# Fitting an antibody Fv to the flavin prenyltransferase UbiX

The starting design is an antibody Fv set against a largely helical face of bacterial UbiX, with its heavy chain making most of the contact. All structures here are predicted, and effects on binding are judged by computation, not measurement.

Target: MRDTTVSSKRILVGVTGASGAPYAVAFLRRQLGDVYLALSNWGRMVMREETGLQEDDLRPLVQKVFSDKDLANPFSSGSNTFDAMVIIPCSLTTMAKIASGIGDTLITRSAMVALKERRRLVLVVREAPWPTNAFENAARLSRDGVIVIPASPPFYHSPETLDELVEQFVDKVVGALGFEPHKKWREDVL

Starting design: VH: QVQLVQSGAEVKKPGASVKVSCKASGYTYTDVYNHWVRQAPGQGLEWMGWITTENGRTNYAQKFQGRVTMTRDTSISTAYMELSRLRSDDTAVYYCARDSPDARTVVGGALDYWGQGTLVTVSS VL: DIQMTQSPSSLSASVGDRVTITCRASQSFIFMVNWYQQKPGKAPKLLIYATSNLVSGVPSRFSGSGSGTDFTLTISSLQPEDFATYYCQQNRISRSTFGQGTKVEIK

Modelled complex:
Amino acid sequence: MRDTTVSSKRILVGVTGASGAPYAVAFLRRQLGDVYLALSNWGRMVMREETGLQEDDLRPLVQKVFSDKDLANPFSSGSNTFDAMVIIPCSLTTMAKIASGIGDTLITRSAMVALKERRRLVLVVREAPWPTNAFENAARLSRDGVIVIPASPPFYHSPETLDELVEQFVDKVVGALGFEPHKKWREDVL
Amino acid sequence: QVQLVQSGAEVKKPGASVKVSCKASGYTYTDVYNHWVRQAPGQGLEWMGWITTENGRTNYAQKFQGRVTMTRDTSISTAYMELSRLRSDDTAVYYCARDSPDARTVVGGALDYWGQGTLVTVSS
Amino acid sequence: DIQMTQSPSSLSASVGDRVTITCRASQSFIFMVNWYQQKPGKAPKLLIYATSNLVSGVPSRFSGSGSGTDFTLTISSLQPEDFATYYCQQNRISRSTFGQGTKVEIK
């Protein structure tokens, strides 16, 4: 039976082939809600390259891992509900497909379900530079209520290591999904 | 200051179960991983698994899958480890330990605070 | 599972000696290793995290280094209170593995 309390929110996490796999790992480790993971093939390759982790390393952190090719998946239809979705990292191709209504994978199909059902959708987009159509796609999705976050981590929390930089950026993603971040900048002076 | 206080020593017969508690104080109990590690007499450290305090998700070492159950009660900041179908080779000191939020890396972390240990003796 | 092999299993050294303990991972994608000290009858104590970061309050004679599959713990000038067993650990998100331990005895 599904628990509908805040602590049991169903979160669908999509991992695509953009650089930034460490952001995905750090997010998954926060253990916020009942997390389900969809990995694209390119996402698996980037995950291995950037973190050394394979799907089996991620499996204990989530309720289930789905293939991005699994279009028979319960989440692809909307009849089985997830409460929020985050794509981290999100490629420009994935964002473009969502903006254009192309749902040819579990990740893009589920994102389109989130749009039509007006569920929270967060895209953590990593690319530099951006072509014009990427800005246009982001603007369109933003008007539709999608939270589009460039993977542009801040330095004002004075990170001393790469790991601290990643964790501090993921705090922004956690906040965008409606959870309280682990640590807030300068909260000790309020 | 961070402190992990475990329940007292237990003597059990083969086939029984044991449940060890670990009460945390001095930090926010949510948003951490609690690990259980045991040490048989004269032996090294053996990782048993972890439980997340946030949502109660568990991950068990394959050796203990099917025999170990880890739970927690956030209202009293306490983690539990239950080991069933005890055998004489389960005689060990059982430790709880905190996965440090301050020593966290993207792919791992370190166990910065440990409980005092709980001796479980399994004898006929 | 990832295996962590420590060397040596035990050693004897004099006060003031430089002591080096090694830890080798069975797989090349291990990034970080932690080091613990355990004295008889006591819980382990974290000394070094993420390969080289010294825990606050740990004497500066302790240091860690390494990369890939090979990691070391060094005690630059052994003191009488350093008699203990030392463990390396990999603690990747999915699972954790300890080395078998290295017992350091003071001559």
């Amino acid at each position: 039976m599904r628990d509908t309390t805040v602590s049991s929110k169903r979160i669908l996490v999509g991992v695509t082939g953009a650089s930034g796999a460490p952001y995905a790992v750090a997010f998954l480790r926060r253990q916020l809600g009942d997390v389900y993971l969809a990995l694209s093939n390119w996402g698996r390759m980037v995950m291995r390259e950037e973190t050394g982790l394979q799907e089996d390393d991620l499996r204990p952190l989530v309720q289930k891992v789905f293939s991005d090719k699994d279009l028979a998946n319960p989440f692809s239809s909307g009849s089985n509900t997830f409460d929020a979705m985050v794509i981290i990292p999100c490629s420009l191709t994935t964002m473009a497909k969502i903006a254009s209504g192309i749902g040819d994978t579990l990740i893009t199909r589920s994102a389109m379900v989130a749009l039509k059902e007006r569920r929270r959708l967060v895209l953590v987009v990593r690319e530099a530079p951006w072509p014009t159509n990427a800005f246009e796609n982001a603007a369109r999705l933003s008007r539709d209520g999608v939270i589009v976050i460039p993977a542009s981590p801040p330095f004002y929390h004075s990170p001393e290591t790469l790991d601290e930089l990643v964790e501090q950026f993921v705090d922004k993603v956690v906040g965008a999904l409606g959870f309280e971040p682990h640590k807030k900048w300068r909260e000790d002076v309020l | 200051q961070v402190q992990l206080v475990q329940s007292g020593a237990e003597v059990k017969k083969p086939g029984a179960s044991v449940k060890v508690s670990c009460k945390a104080s001095g930090y926010t109990y949510t948003d951490v991983y609690n690990h259980w590690v045991r040490q048989a007499p004269g032996q090294g450290l053996e990782w048993m698994g972890w439980i997340t305090t946030e949502n109660g998700r568990t991950n068990y070492a394959q050796k203990f899958q099917g025999r170990v159950t880890m739970t927690r009660d956030t209202s009293i900041s306490t983690a539990y480890m239950e080991l069933s179908r005890l055998r004489s080779d389960d005689t060990a000191v059982y430790y709880c330990a905190r996965d440090s939020p301050d020593a966290r890396t993207v792919v791992g972390g370190a166990l910065d605070y440990w409980g005092q240990g709980t001796l479980v003796t399994v004898s006929s | 599972d990832i295996q962590m092999t420590q060397s040596p299993s035990s050693l004897s050294a004099s006060v003031g000696d430089r002591v080096t303990i090694t830890c080798r991972a069975s797989q090349s994608f291990i990034f970080m290793v932690n080091w613990y000290q355990q004295k008889p009858g006591k819980a382990p104590k974290l000394l070094i995290y993420a390969t080289s970061n010294l825990v606050s309050g740990v004497p500066s004679r302790f240091s860690g280094s390494g990369s890939g599959t090979d990691f070391t713990l060094t005690i630059s000038s052994l003191q009488p209170e350093d008699f203990a067993t030392y463990y390396c650990q990999q603690n990747r998100i999915s699972r954790s593995t300890f080395g078998q331990g290295t017992k350091v005895e003071i001559k």

Numbering is sequential along each chain. The heavy-chain CDR-H3 loop hydrogen-bonds through its backbone to target Arg29 and Asp163, while CDR-H2 covers target Gln31 and the stretch from Pro60 to Gln63. Light-chain CDR-L3 sits beside target Asp57 and Leu61.

## CDR-H3 and target Arg29

With heavy-chain V106I/G109F, predicted binding gets better. Ile106 keeps valine's contacts with target Pro22, Val25, Asp163 and Val166, and its extra carbon adds Ala26 and Glu167. Phe109 rests against target Arg29, which glycine only grazed, and heavy-chain Asp99 gains a salt bridge to that arginine. Fuller packing probably helps, though the credit cannot be divided. This mutant becomes the running best.

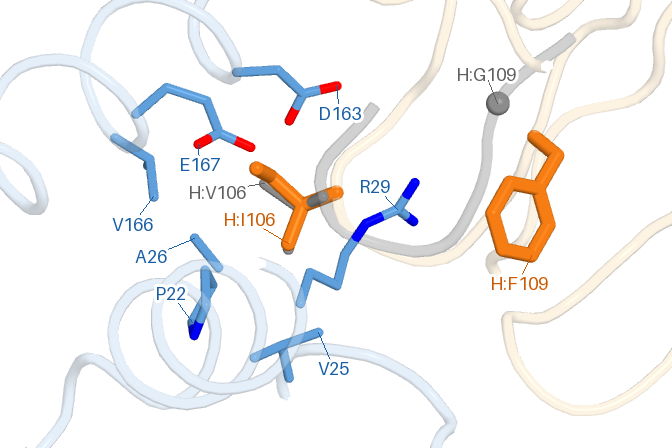
Heavy-chain V106I/G109F beside target Val25, Ala26, Arg29 and Asp163, with old side chains gray, new ones orange and target residues blue. Dashes in these pictures mark polar contacts in a single prediction; some don't hold up in repeat predictions, and the text doesn't count them.

When heavy-chain T52S/V107G is introduced, predicted binding declines sharply. Thr52 in CDR-H2 lay against target Gln31, and Val107 against target Thr51 and Leu53. The mutant cannot be placed with confidence, so we have no new contacts to read. Both replacements remove packing surface, and glycine may also loosen the loop.

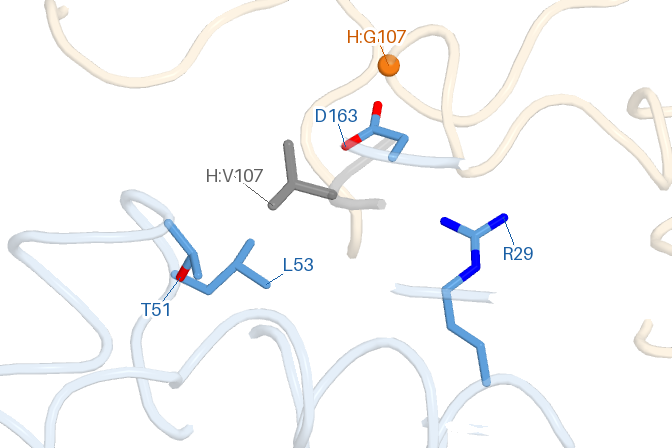
Heavy-chain V107G, laid onto the running best's pose, near target Thr51 and Leu53.

## CDR-L3 and its heavy-chain neighbors

Heavy-chain T52S/I106L with light-chain I93R/S94F reduces predicted affinity. Ser52 still meets target Gln31, but Leu106, branched differently from isoleucine, loses target Asp163, Val166 and Glu167. Arg93 trades packing on target Arg29 and Leu61 for a salt bridge to Asp57, while Phe94 gives up serine's hydrogen bond to Asp57 and lies on Leu61. The pose shifts, and the new salt bridge apparently fails to cover the losses.

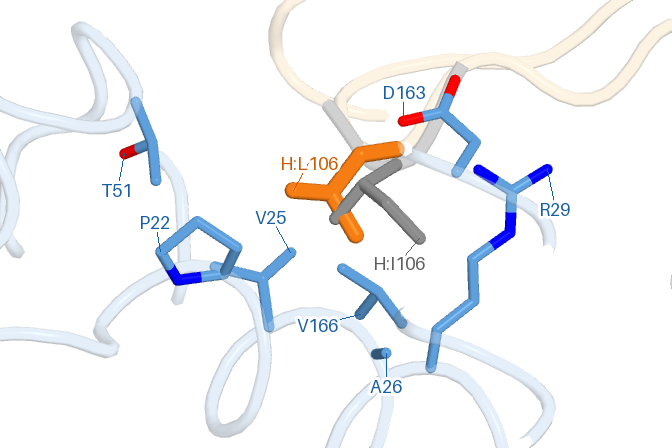
Heavy-chain I106L among target Pro22, Val25, Ala26, Asp163 and Val166.

For heavy-chain T52V with light-chain S94E, modelled binding gets much worse. Val52 packs on target Gln31 as threonine did. Glu94, however, puts a negative charge beside target Asp57, where serine offered a hydrogen bond, so repulsion is a likely contributor. Heavy-chain Ile106 also loses its backbone bond to target Arg29.

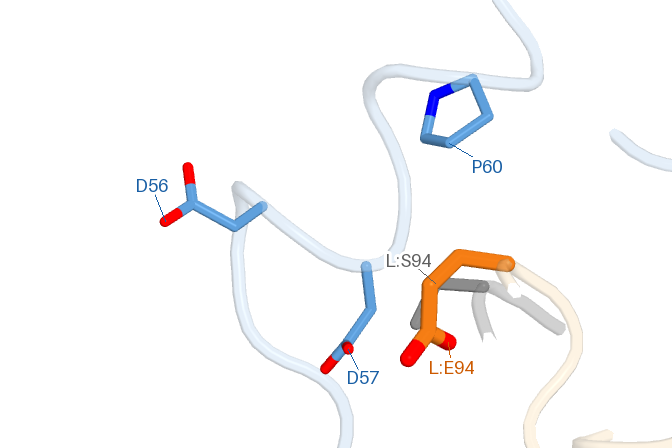
Light-chain S94E beside target Asp56, Asp57 and Pro60.

## The CDR-H3 tip and target Leu53

When heavy-chain V107T/F109N enters the running best, predicted binding falls steeply. No reliable pose emerges. Threonine is close in shape to the valine that touched target Thr51 and Leu53, whereas asparagine removes the ring lying on target Arg29. That makes F109N the stronger suspect, though the pair cannot prove it.

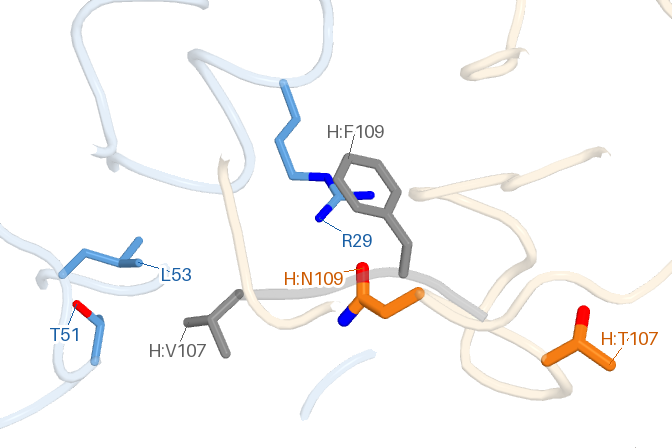
Heavy-chain V107T/F109N, overlaid on the running best's pose, with target Arg29, Thr51 and Leu53.

Heavy-chain D31T/V107L/G108R with light-chain S94P greatly reduces expected affinity. Thr31 in CDR-H1 loses aspartate's hydrogen bond to target His182, and Leu107 keeps target Thr51 but leaves Leu53. Arg108 retains glycine's backbone bond to target Arg29. Pro94 touches target Asp57 and Pro60 but has no hydrogen bond to donate. The pose moves and heavy-chain Ile106 loses its bond to target Asp163, so the damage may have several sources.

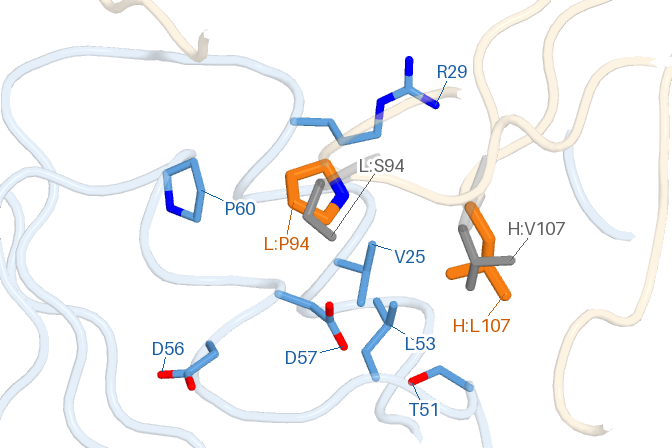
Heavy-chain V107L and light-chain S94P with target Thr51, Leu53, Asp57 and Pro60.

With heavy-chain V107L and light-chain S94F, predicted binding gets worse. This time Leu107 touches target Leu53 and misses Thr51, suggesting that leucine fits between them less well than valine. Phe94 finds target Val25 and Leu61 at the cost of the Asp57 hydrogen bond, and light-chain Ile93 comes away from target Arg29.

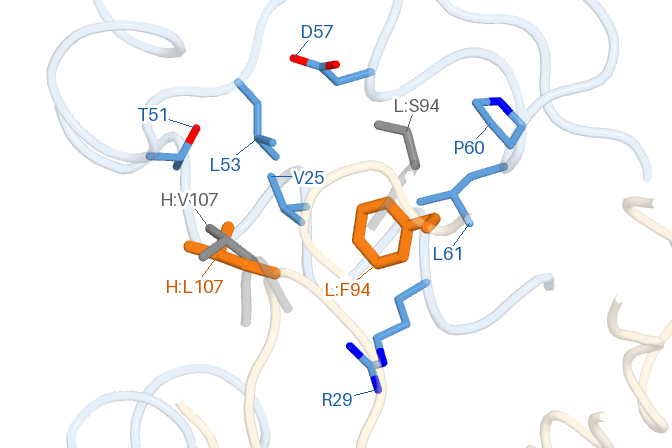
Light-chain S94F and heavy-chain V107L near target Val25, Thr51, Leu53, Asp57 and Leu61.

When heavy-chain V107T/D112G is introduced, computed binding improves. Thr107 keeps valine's contacts with target Thr51 and Leu53, while position 112 has no lasting target contact before or after. Heavy-chain Asp31 even loses target His182, so the contacts do not explain the gain. Threonine is evidently acceptable at 107, which strengthens the earlier suspicion of F109N. Both replacements join the running best.

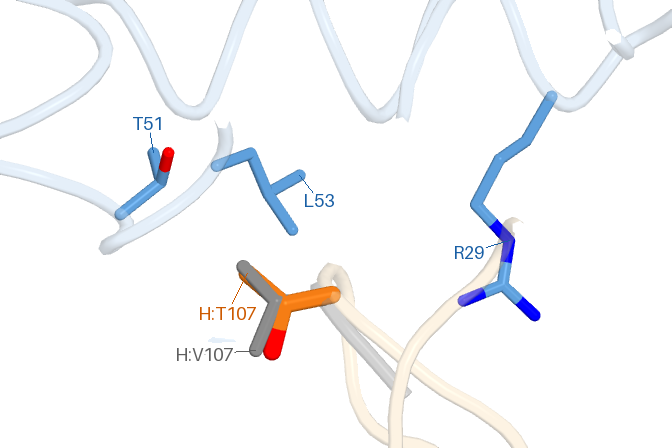
Heavy-chain V107T beside target Arg29, Thr51 and Leu53.

## CDR-H2, target Gln31 and the Pro60 stretch

Heavy-chain W50Q/E54Q/R104Q with light-chain F29W sharply reduces predicted affinity. The complex has no dependable pose. Trp50 covered target Pro60 and Leu61, and Arg104 lay against target Glu167, though close to the like charge of Arg29. Heavy-chain Glu54 and light-chain Phe29 had little or no contact. Losing tryptophan's broad nonpolar face is a plausible cause, but it is not isolated.

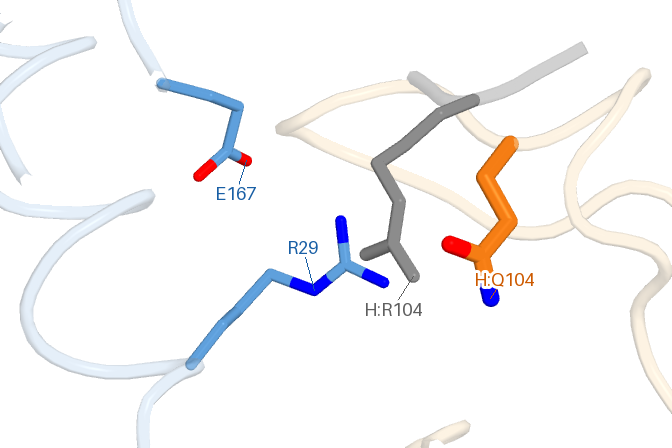
Heavy-chain R104Q with target Arg29 and Glu167.

As for heavy-chain R57K with light-chain R92Y, modelled binding gets worse. Arg57 hydrogen-bonded to target Gln31 and the Val62 backbone while packing from Leu61 to Gln63. Lysine has the same charge but lacks the flat, branched tip, and holds only Val62. Tyr92 swaps a salt bridge with target Asp57 for packing on Leu53. Either lost arginine could matter.

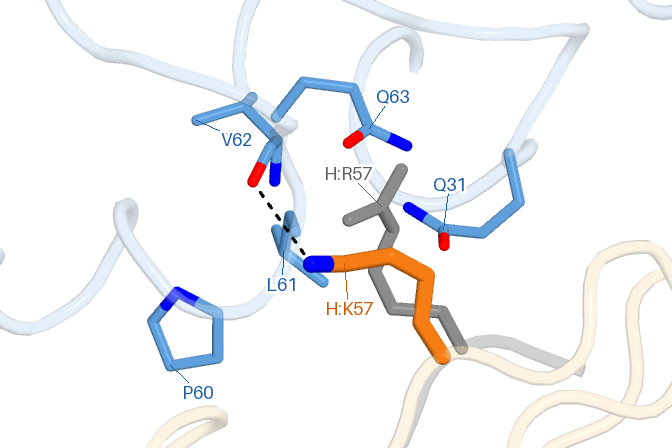
Heavy-chain R57K near target Gln31, Leu61, Val62 and Gln63.

When heavy-chain E54N/D102E/T105I and light-chain I30N are introduced, predicted binding improves. Asn54 hydrogen-bonds to the backbone of target Gln31, which glutamate merely brushed; an amide can donate a hydrogen where a carboxylate cannot. Nearby, heavy-chain Val32 gains packing on target Gln31, and heavy-chain Arg57 a bond to target Gln63. Glu102 only skims target Glu164, Ile105 preserves the backbone bond to target Arg29, and light-chain position 30 stays out of contact. The network around Gln31 is the likeliest explanation, and all four replacements are carried forward.

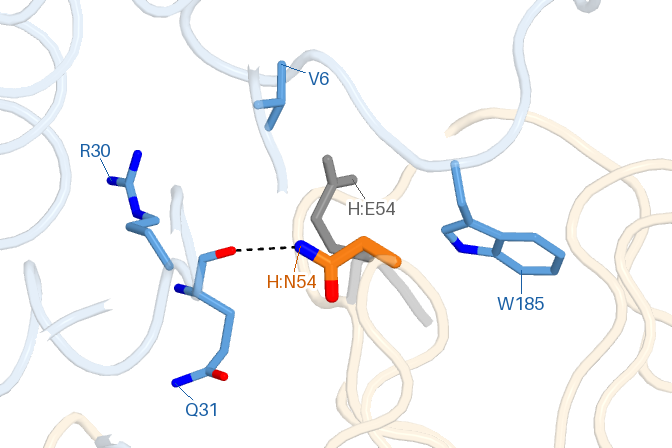
Heavy-chain E54N beside target Val6, Arg30, Gln31 and Trp185.

Heavy-chain N55Y/T107V with light-chain Y49F/I93Y reduces expected affinity. Tyr55 exchanges asparagine's bond to target Gln31 for broad packing from Gln31 to Gly33 and on Val6 and Ser8, plus a bond to the Leu32 backbone. Val107 matches threonine's contacts, Phe49 settles on target Thr161, and Tyr93 adds target Val25 and a hydrogen bond to Arg29. Yet heavy-chain Ile106 loses its backbone bond to target Arg29, so the added contact may come at the expense of the center.

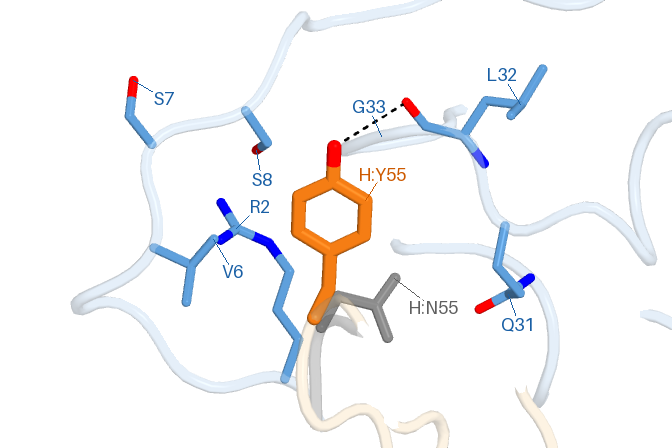
Heavy-chain N55Y with target Val6, Ser8, Gln31, Leu32 and Gly33.

## The surroundings of target Asp57

With heavy-chain G26A/F109H and light-chain Y49S/S94N, predicted binding gets far worse. Position 26 remains away from the target, and Ser49 loses a faint touch on target Thr161. His109 hydrogen-bonds to target Arg29 in place of phenylalanine's packing, while Asn94 touches target Asp57 and Pro60 without serine's hydrogen bond. Taken with F109N, this hints that a nonpolar ring suits 109, although position 94 may share the blame.

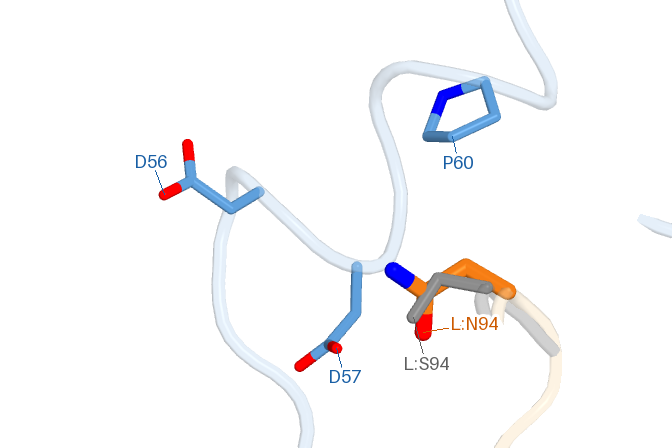
Light-chain S94N beside target Asp56, Asp57 and Pro60.

When heavy-chain R57Q/N59F/R104K and light-chain S94N are introduced, computed binding declines. Gln57 bonds to the backbone of target Pro60 but gives up arginine's hold on Gln31 and on Leu61 through Gln63. Phe59 still packs on target Pro60, and Lys104 keeps arginine's neighbors. Asn94 bonds to the backbone of target Asp56 instead of to Asp57. The pose shifts, plausibly because the polar anchors at heavy-chain 57 and light-chain 94 change together.

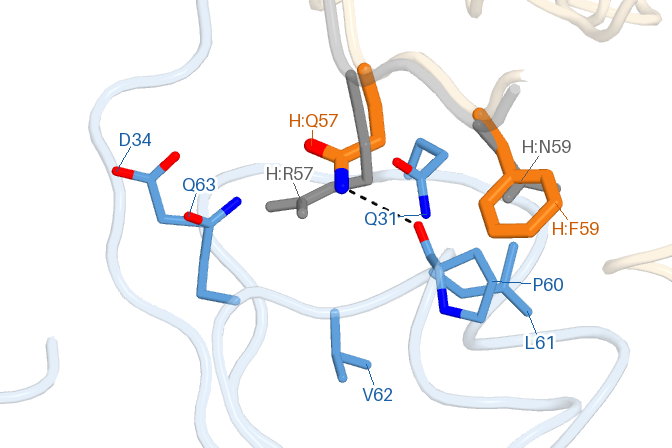
Heavy-chain R57Q/N59F with target Gln31, Pro60, Leu61, Val62 and Gln63.

## The interface as a whole

The best design overall carries heavy-chain E54N/D102E/T105I/V106I/V107T/G109F/D112G and light-chain I30N. It is predicted to bind far better than the start, with a confidently modelled interface.

Final design: VH: QVQLVQSGAEVKKPGASVKVSCKASGYTYTDVYNHWVRQAPGQGLEWMGWITTNNGRTNYAQKFQGRVTMTRDTSISTAYMELSRLRSDDTAVYYCARDSPEARIITGFALGYWGQGTLVTVSS VL: DIQMTQSPSSLSASVGDRVTITCRASQSFNFMVNWYQQKPGKAPKLLIYATSNLVSGVPSRFSGSGSGTDFTLTISSLQPEDFATYYCQQNRISRSTFGQGTKVEIK

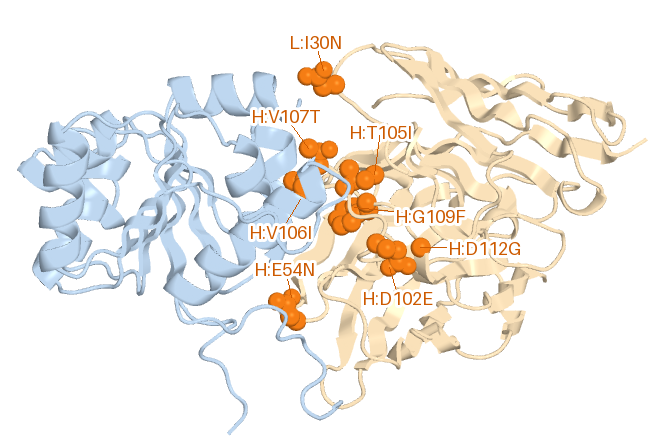
The whole final complex, with the target pale blue, the binder pale orange and side chains that differ from the start as orange spheres.

Every mutant combines replacements, so these preferences are inferences. At target Arg29, the predictions favor backbone bonds from heavy-chain 105, 106 and 108, a salt bridge from heavy-chain Asp99 and an aromatic face from heavy-chain Phe109. They favor isoleucine at heavy-chain 106, spanning target Val25 to Glu167, and a compact, beta-branched residue such as threonine at heavy-chain 107.

In heavy-chain CDR-H2, they favor Trp50 over target Pro60 and Leu61, with Thr52, Asn54, Asn55 and Arg57 gathered around target Gln31. Target Asp57 is best matched by light-chain Ser94 and the positive charges of light-chain Arg92 and Arg95, with light-chain Ile93 packing alongside.

The predictions argue against an acid or a bulky group at light-chain 94, glycine or leucine at heavy-chain 107, polar stand-ins for heavy-chain Phe109, giving up heavy-chain Arg57, and added bulk that costs CDR-H3 its backbone bonds to target Arg29.